# Fitting a minibinder to the hydrogenase maturation factor HypA

This site on HypA from Synergistales posed a mixed chemical problem: exposed methionine, valine and phenylalanine side chains lay beside several acidic ones. A binder had to cover the nonpolar surface while leaving the carboxylates with water or polar partners. The starting design was a 69-residue minibinder that met the site with two helices and the loop between them.

Target sequence: MHEMSLVESVIESLLELKGQHGWKRIEKVTLHVGAMRQVIPDVMMFAYEVATEGTPLEGSRMEIKQIPMGFQCKGCLKEWGEDQMDFICPFCGSYEVNVLSGMELDIESVEVEEDHGESI

Starting binder sequence: DDRLRYIFNLALRIAYEAFKQLKRRGKLTERSRRRVIRKALRFAERQFPDPETYRAFKEKLKEMAEAAQ

Predicted complex (target, then binder):
């Protein structure tokens, strides 16, 4: 399951971050997810909710910002993207193509509750 | 449609995997099972506005939750 595998990777990263910083709780994670990942955002957010059940991340939320595909020809410098993956320049036929965007799976931000143990 | 069918089956597989993971970790309890079911039904309410589809999802979800014990 594609969304579940990505979610498991994110959970592992968040647990590592939480432990490193000593955060009491993670309330929300915001991700950049590239369109080339072919993720259904609502399904990925659901997968996160159920995969965090019974973990230190229980009750936290996931928000997804989709990043569109972007390509640039190294030869003619024209750019394209949209809904289609095209690793061959549609203008000059070159195989020399830069991927500008669309492959992201990054934690943009984490909203946390910091530890203040003597007040709890 | 094909997208609806895909999402329906995928969501059930995700929920079943969540039950299996909870069981493997010794954390499949009445509470955790109910919470997974609740989350799946909230998802289904958003994705399946047709009452027949929602009811079919709910019935399958409950069968899978019972089978995962």
């Amino acid at each position: 399951m594609h969304e579940m595998s990505l979610v498991e990777s994110v959970i592992e990263s968040l647990l590592e971050l939480k432990g490193q910083h000593g955060w009491k709780r993670i309330e929300k994670v915001t991700l950049h997810v590239g369109a080339m990942r072919q993720v259904i955002p609502d399904v990925m957010m659901f997968a996160y909710e159920v995969a965090t059940e019974g973990t230190p991340l229980e009750g936290s939320r996931m928000e997804i910002k989709q990043i569109p595909m972007g390509f640039q020809c190294k030869g003619c410098l024209k750019e394209w993207g949209e809904d289609q993956m095209d690793f061959i320049c549609p203008f000059c036929g070159s195989y020399e193509v830069n991927v500008l965007s669309g492959m992201e799976l990054d934690i943009e931000s984490v909203e946390v509750e910091e530890d203040h143990g003597e007040s709890i | 449609d094909d997208r609806l069918r895909y999402i329906f089956n995928l969501a059930l597989r995700i929920a079943y995997e969540a039950f299996k993971q909870l069981k493997r970790r010794g954390k499949l309890t009445e509470r955790s099972r109910r919470r997974v079911i609740r989350k799946a039904l909230r998802f289904a309410e958003r994705q399946f506005p047709d009452p027949e589809t929602y009811r079919a999802f709910k019935e399958k979800l409950k069968e899978m939750a019972e089978a995962a014990q």

All structures were predicted, and the binding outcomes were computed from their interfaces rather than measured. A script chose the edits, all in the binder, and each mutant was compared with the working design, meaning the best one up to that point.

## 1. Val36 to Tyr, Gln47 to Asn

For Val36 to Tyr with Gln47 to Asn, the model predicted impaired binding. In helix 2, Val36 had rested against target Val50 and Glu53, and Gln47 had hydrogen-bonded to target Asp42. The mutant could not be placed reliably and was dropped. A bulky ring or a shorter amide could have been responsible.

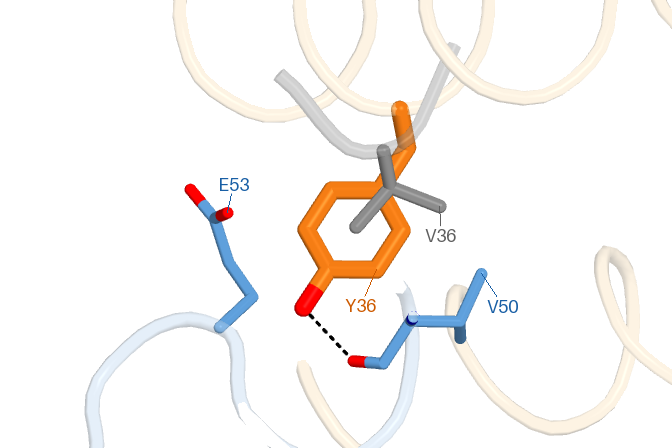
Val36 to Tyr, with the old side chain in gray, the new one in orange, and target Val50 and Glu53 in blue. Dashes in these pictures mark polar contacts in a single prediction; the text counts only contacts that most of the models share.

## 2. Leu10 to Ala, Gln21 to Gly

With Leu10 to Ala and Gln21 to Gly installed, the design was predicted to be a superior binder. In helix 1, Leu10 had touched target Met1 and Val43, whereas alanine kept only Met1. Position 21 had no lasting contact before or after.

Elsewhere, binder Tyr6 gained packing and a hydrogen bond with target Glu3, and binder Arg3 reached target Ile40, while binder Glu17, Arg31 and Ser32 lost contacts. A smaller residue 10 may have let the helix settle differently, but neither edit was tested alone. Both entered the working design.

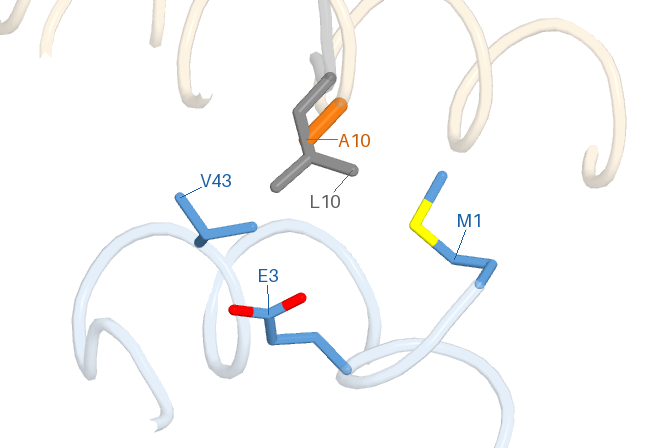
Leu10 to Ala beside target Met1, Glu3 and Val43.

## 3. Arg25 to Gln

For Arg25 to Gln, the direction of predicted binding was steeply downward. Arg25, late in helix 1, had donated a hydrogen bond to the backbone of target Glu53. The mutant gave no dependable complex, suggesting that arginine's reach or charge mattered at this acidic edge. Arg25 stayed.

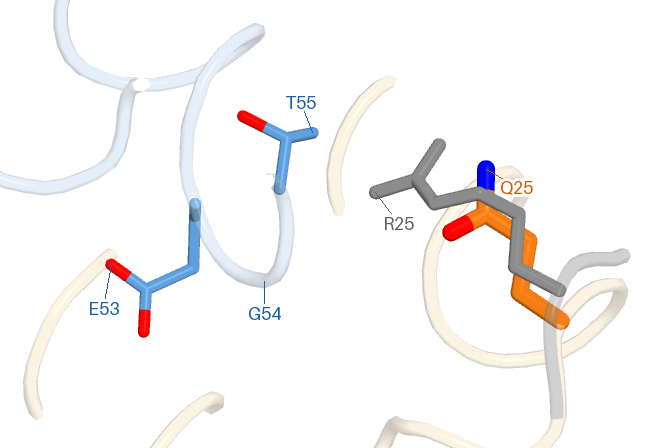
Arg25 to Gln near target Glu53, Gly54 and Thr55.

## 4. Ala10 to Leu, Ile14 to Trp

Introducing Ala10 to Leu and Ile14 to Trp greatly lowered predicted binding. Ala10 had touched target Met1, and Ile14, a turn along helix 1, had nestled among target Met4, Phe46 and Ala47. The mutant's position on the target was uncertain, and it was discarded. Since the starting interface had accommodated Leu10, crowding by tryptophan seemed the likelier main cause.

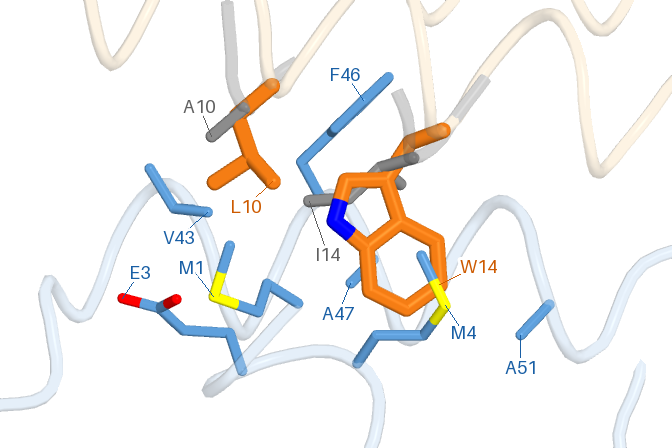
Ile14 to Trp and Ala10 to Leu among target Met1, Met4, Val43, Phe46 and Ala47.

## 5. Ala18 to Pro, Lys27 to Arg

The computed outcome of Ala18 to Pro with Lys27 to Arg was a strongly destabilized complex. Ala18 had lain against target Val50, and Lys27, in the loop, had hydrogen-bonded to the backbone of target Gly54. No convincing arrangement emerged, and neither edit was kept. Proline lacks the amide hydrogen that a helix uses and may have distorted helix 1, though its effect was not isolated.

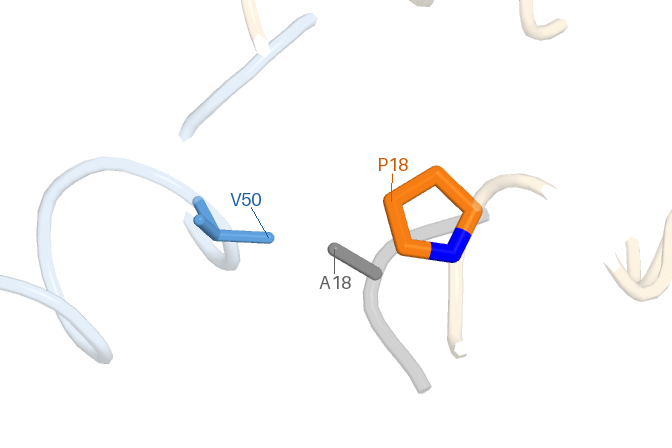
Ala18 to Pro opposite target Val50.

## 6. Arg25 to Thr

The Arg25 to Thr edit compromised predicted affinity. The hydrogen bond to the backbone of target Glu53 disappeared, and threonine found no regular partner. The penalty was milder than with glutamine, for unclear reasons, but both results pointed to a need for a long, cationic donor. The working design kept arginine.

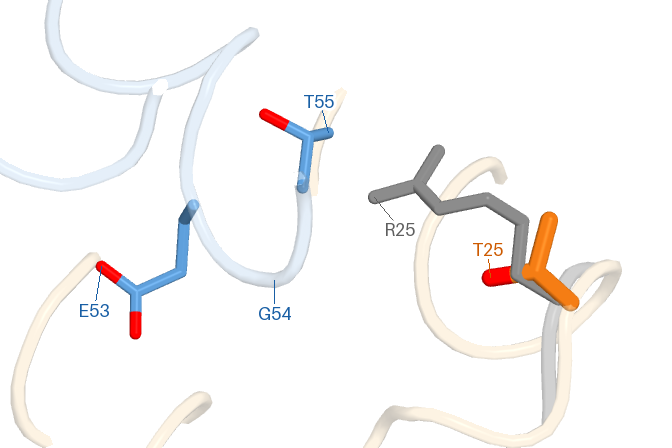
Arg25 to Thr near target Glu53, Gly54 and Thr55.

## 7. Ile14 to Val, Arg42 to Leu

The model returned severely impaired binding for Ile14 to Val with Arg42 to Leu. Ile14 had contacted target Met4, Phe46 and Ala47, while Arg42 in helix 2 had no persistent partner at this stage. The mutant lacked a trustworthy placement and was set aside. Valine, one carbon smaller, may have underfilled the nonpolar patch, although the second edit could have contributed.

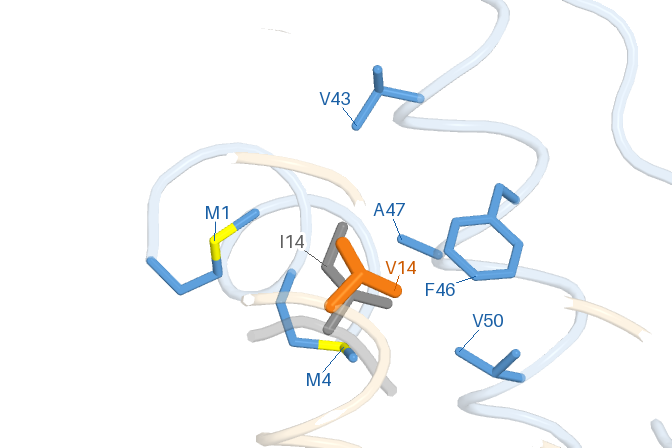
Ile14 to Val facing target Met4, Phe46 and Ala47.

## 8. Arg13 to Glu

With Arg13 to Glu in place, the binder was expected to be superior. Both side chains lay against target Met1 from helix 1, so the contacts did not explain the gain. Glutamate might have suited the nearby amino terminus of the target, or eased repulsion within the arginine-rich binder. The edit was carried forward.

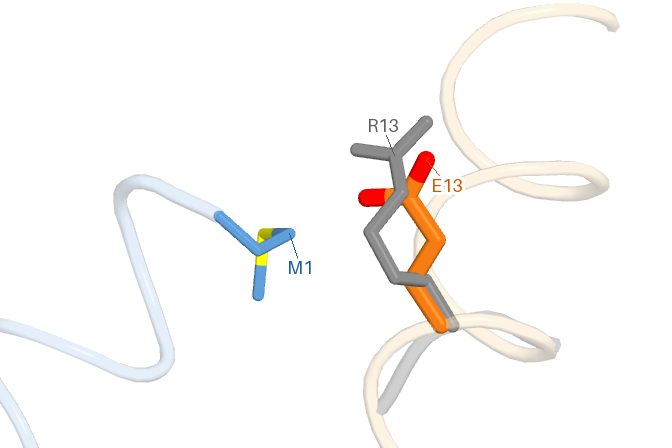
Arg13 to Glu next to target Met1.

## 9. Glu13 to Leu, Phe43 to Tyr

Glu13 to Leu with Phe43 to Tyr sent predicted binding sharply downward. Glu13 had touched target Met1, and Phe43 in helix 2 had covered target Asp42, Val43 and Phe46. The mutant's binding geometry was unresolved, and it was rejected. Burying a hydroxyl without a partner could have been costly, as could losing the glutamate.

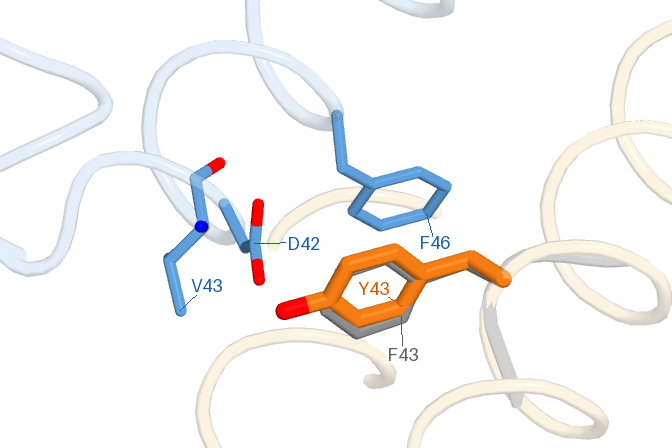
Phe43 to Tyr against target Asp42, Val43 and Phe46.

## 10. Ala10 to Thr, Val36 to Ile

Introducing Ala10 to Thr and Val36 to Ile left predicted binding essentially intact. Like alanine in the working design, Thr10 only grazed target Met1 and Val43, and it also brushed target Glu3. Ile36 kept valine's contacts with target Val50 and Glu53, and binder Glu17 regained target Met1. Modest extra bulk appeared tolerable, but neither edit was adopted.

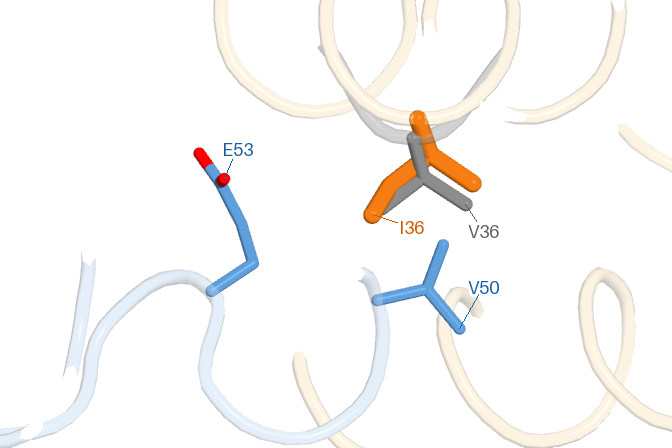
Val36 to Ile beside target Val50 and Glu53.

## 11. Arg5 to Glu, Arg46 to Lys

Arg5 to Glu with Arg46 to Lys stabilized the modelled complex. Neither position 5 in helix 1 nor position 46 in helix 2 engaged the target consistently, before or after. The cause may have been indirect, perhaps the binder's reduced positive charge. Both edits joined the working design.

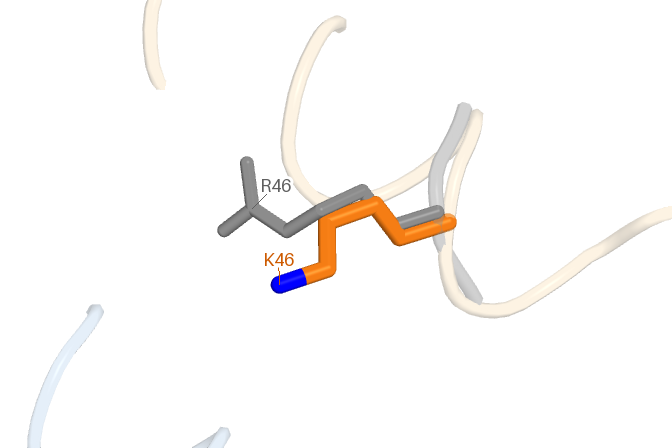
Arg46 to Lys, with no target residue near enough to be drawn.

## 12. Ser32 to His, Gln47 to Asn

The Ser32 to His and Gln47 to Asn edits left predicted affinity about level. Ser32, early in helix 2, had skimmed target Glu53, whereas histidine hydrogen-bonded to target Glu58. Asn47 preserved the bond to target Asp42, which cast suspicion on the tyrosine in mutant 1.

Binder Arg25 added contacts with target Gly54 and Thr55, and the salt bridge to target Glu58 passed from binder Arg35 to Arg31. The extra contacts brought no clear benefit, and the working design stood.

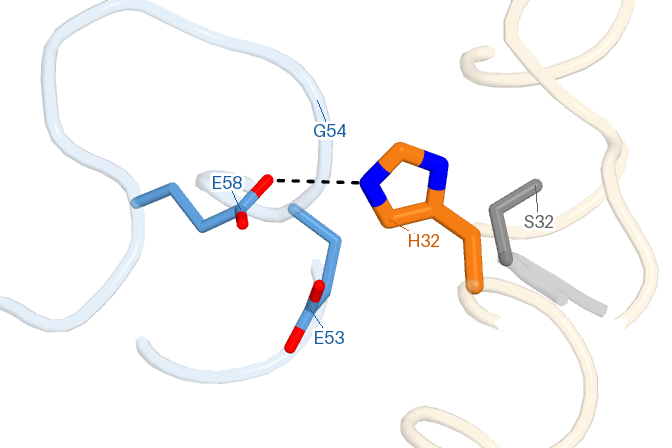
Ser32 to His near target Glu53, Gly54 and Glu58.

## 13. Ile14 to Phe, Phe43 to Ile

Modelling of Ile14 to Phe with Phe43 to Ile indicated greatly impaired binding. Both original residues had pressed on target Phe46, one from each helix. The swap yielded no reliable complex and was abandoned. Because it preserved composition, the shape at each position probably mattered more than total hydrophobicity.

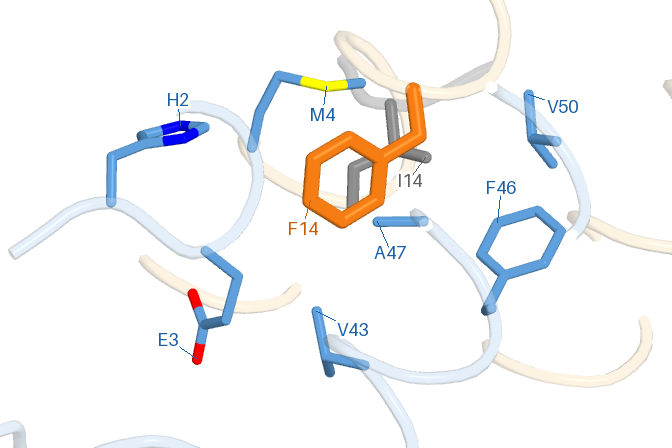
Ile14 to Phe among target Met4, Val43, Phe46 and Ala47.

## 14. Lys27 to Tyr, Lys39 to Arg

Carrying Lys27 to Tyr and Lys39 to Arg, the mutant was predicted to be an inferior binder. Position 27 made only glancing contact with target Gly54 either way. In helix 2, Arg39 retained lysine's packing against target Glu49 and Val50 and its salt bridge to target Glu53, and added a bridge to Glu49. However, binder Ala11 lost touch with target Phe46, a loss that may have outweighed the new ion pair. Both lysines stayed.

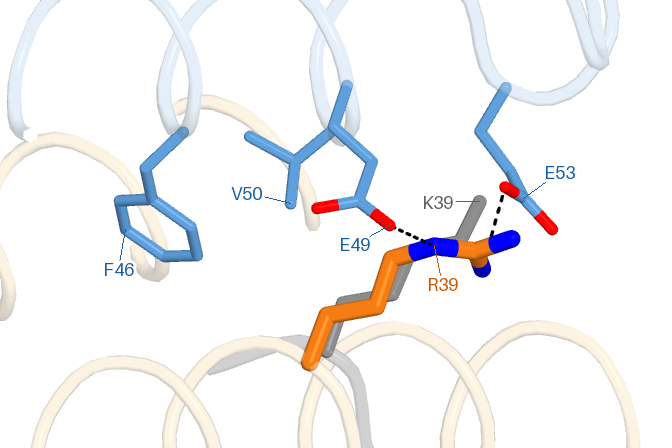
Lys39 to Arg with target Phe46, Glu49, Val50 and Glu53.

## 15. Asp1 to Ser, Ser32 to Thr

For Asp1 to Ser with Ser32 to Thr, predicted binding showed no clear movement. The binder's first residue had no sustained contact in either form. Thr32 met target Glu53 more fully than serine had, apparently to little effect at the rim of the site. The edits were not retained.

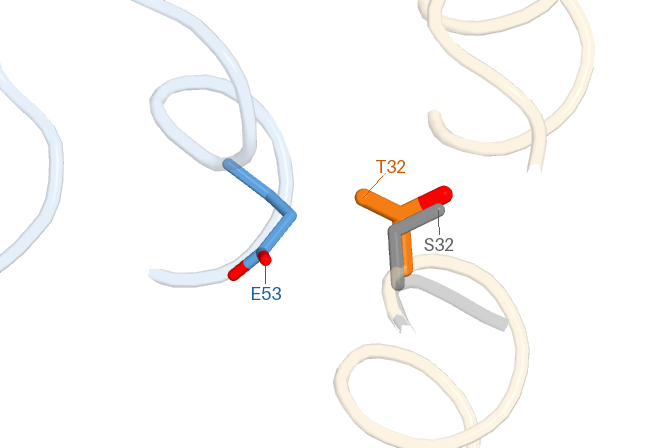
Ser32 to Thr next to target Glu53.

## 16. Glu13 to Asp, Arg42 to Leu

Introducing Glu13 to Asp and Arg42 to Leu left computed binding much as it was. Either acid at position 13 only brushed target Met1. Arg42 by now formed a salt bridge with target Glu49, which leucine gave up. That bridge thus seemed dispensable, making Val14 the stronger suspect in mutant 7. The working design was unchanged.

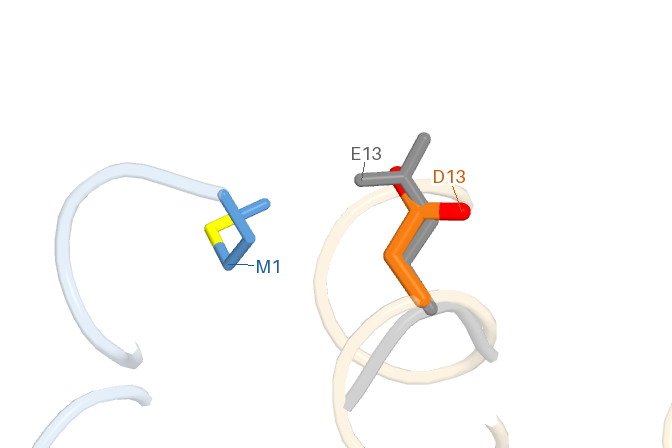
Glu13 to Asp beside target Met1.

## 17. Lys39 to Ile, Phe43 to Ile

The outcome of Lys39 to Ile with Phe43 to Ile was a far less stable predicted complex. Ile39 touched target Phe46, Glu49 and Val50 but could not form the salt bridge to target Glu53. Ile43 kept target Phe46 while losing Asp42 and Val43, and binder Lys46 came against target Asp42. Lost charge pairing and lost aromatic coverage could both have mattered, and the mutant was dropped.

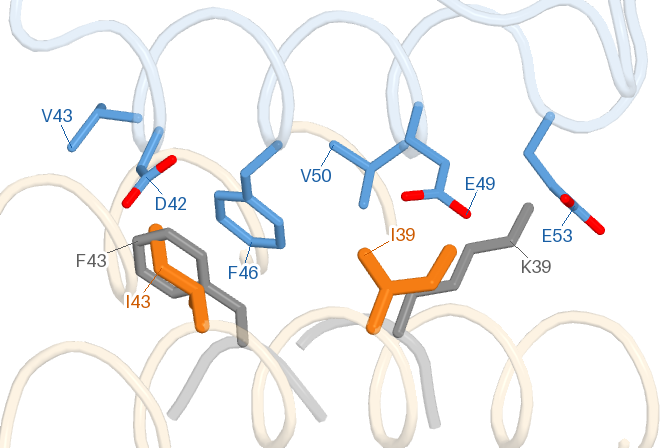
Lys39 to Ile and Phe43 to Ile across target Asp42, Val43, Phe46, Glu49, Val50 and Glu53.

## 18. Ile14 to Arg, Phe43 to Leu

The Ile14 to Arg and Phe43 to Leu edits severely compromised predicted affinity. Arg14 still reached target Met4, Phe46 and Ala47, but placed a charge among nonpolar groups, probably at a desolvation cost. Leu43 held target Asp42 and Phe46 and lost Val43. New contacts from binder Lys27, Lys39 and Lys46 did not compensate, and neither edit was kept.

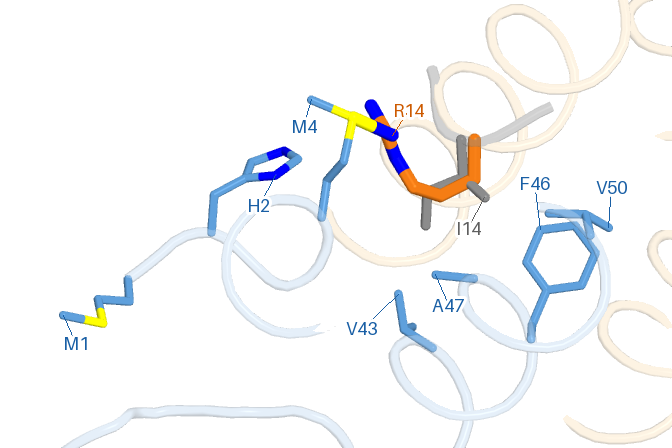
Ile14 to Arg facing target Met4, Phe46 and Ala47.

## The final design

Mutant 11 was the best overall, with predicted binding far better than at the start. It carried Arg5 to Glu, Leu10 to Ala, Arg13 to Glu, Gln21 to Gly and Arg46 to Lys.

Final binder sequence: DDRLEYIFNAALEIAYEAFKGLKRRGKLTERSRRRVIRKALRFAEKQFPDPETYRAFKEKLKEMAEAAQ

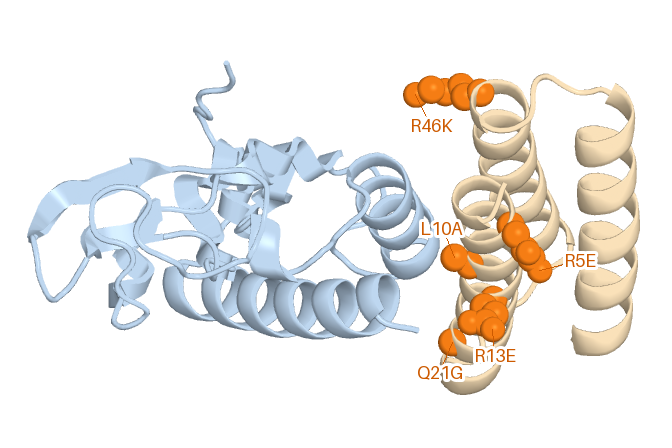
The whole final complex, with the target in pale blue, the binder in pale orange, and side chains that differ from the start as orange spheres.

## What this target wants from a binder

The predictions favored a closely fitted nonpolar center, with binder Ile14 and Phe43, flanked by Ala11 and Ala40, gathered around target Phe46. Every mutant that altered position 14 or 43 fared far worse, although each carried two edits. Nearby, the models accepted alanine or threonine at binder position 10 and valine or isoleucine at 36, and kept Ala18 against target Val50.

At the acidic edge, they favored long cationic side chains around target Glu53. The evidence was clearest for binder Arg25 and its backbone hydrogen bond, while binder Arg35 and Lys39 supplied salt bridges. Binder Tyr6 and an amide at position 47 gave hydrogen bonds to target Glu3 and Asp42, respectively. Positive charge was not preferred everywhere, since glutamate outperformed arginine at binder position 13.

The predictions argued against shortening and neutralizing binder Arg25 and, less directly, against resizing or adding polarity to the central pair, putting proline in helix 1, or placing a large ring at position 36. Extra hydrogen bonds and salt bridges at the rim did not ensure better predicted binding.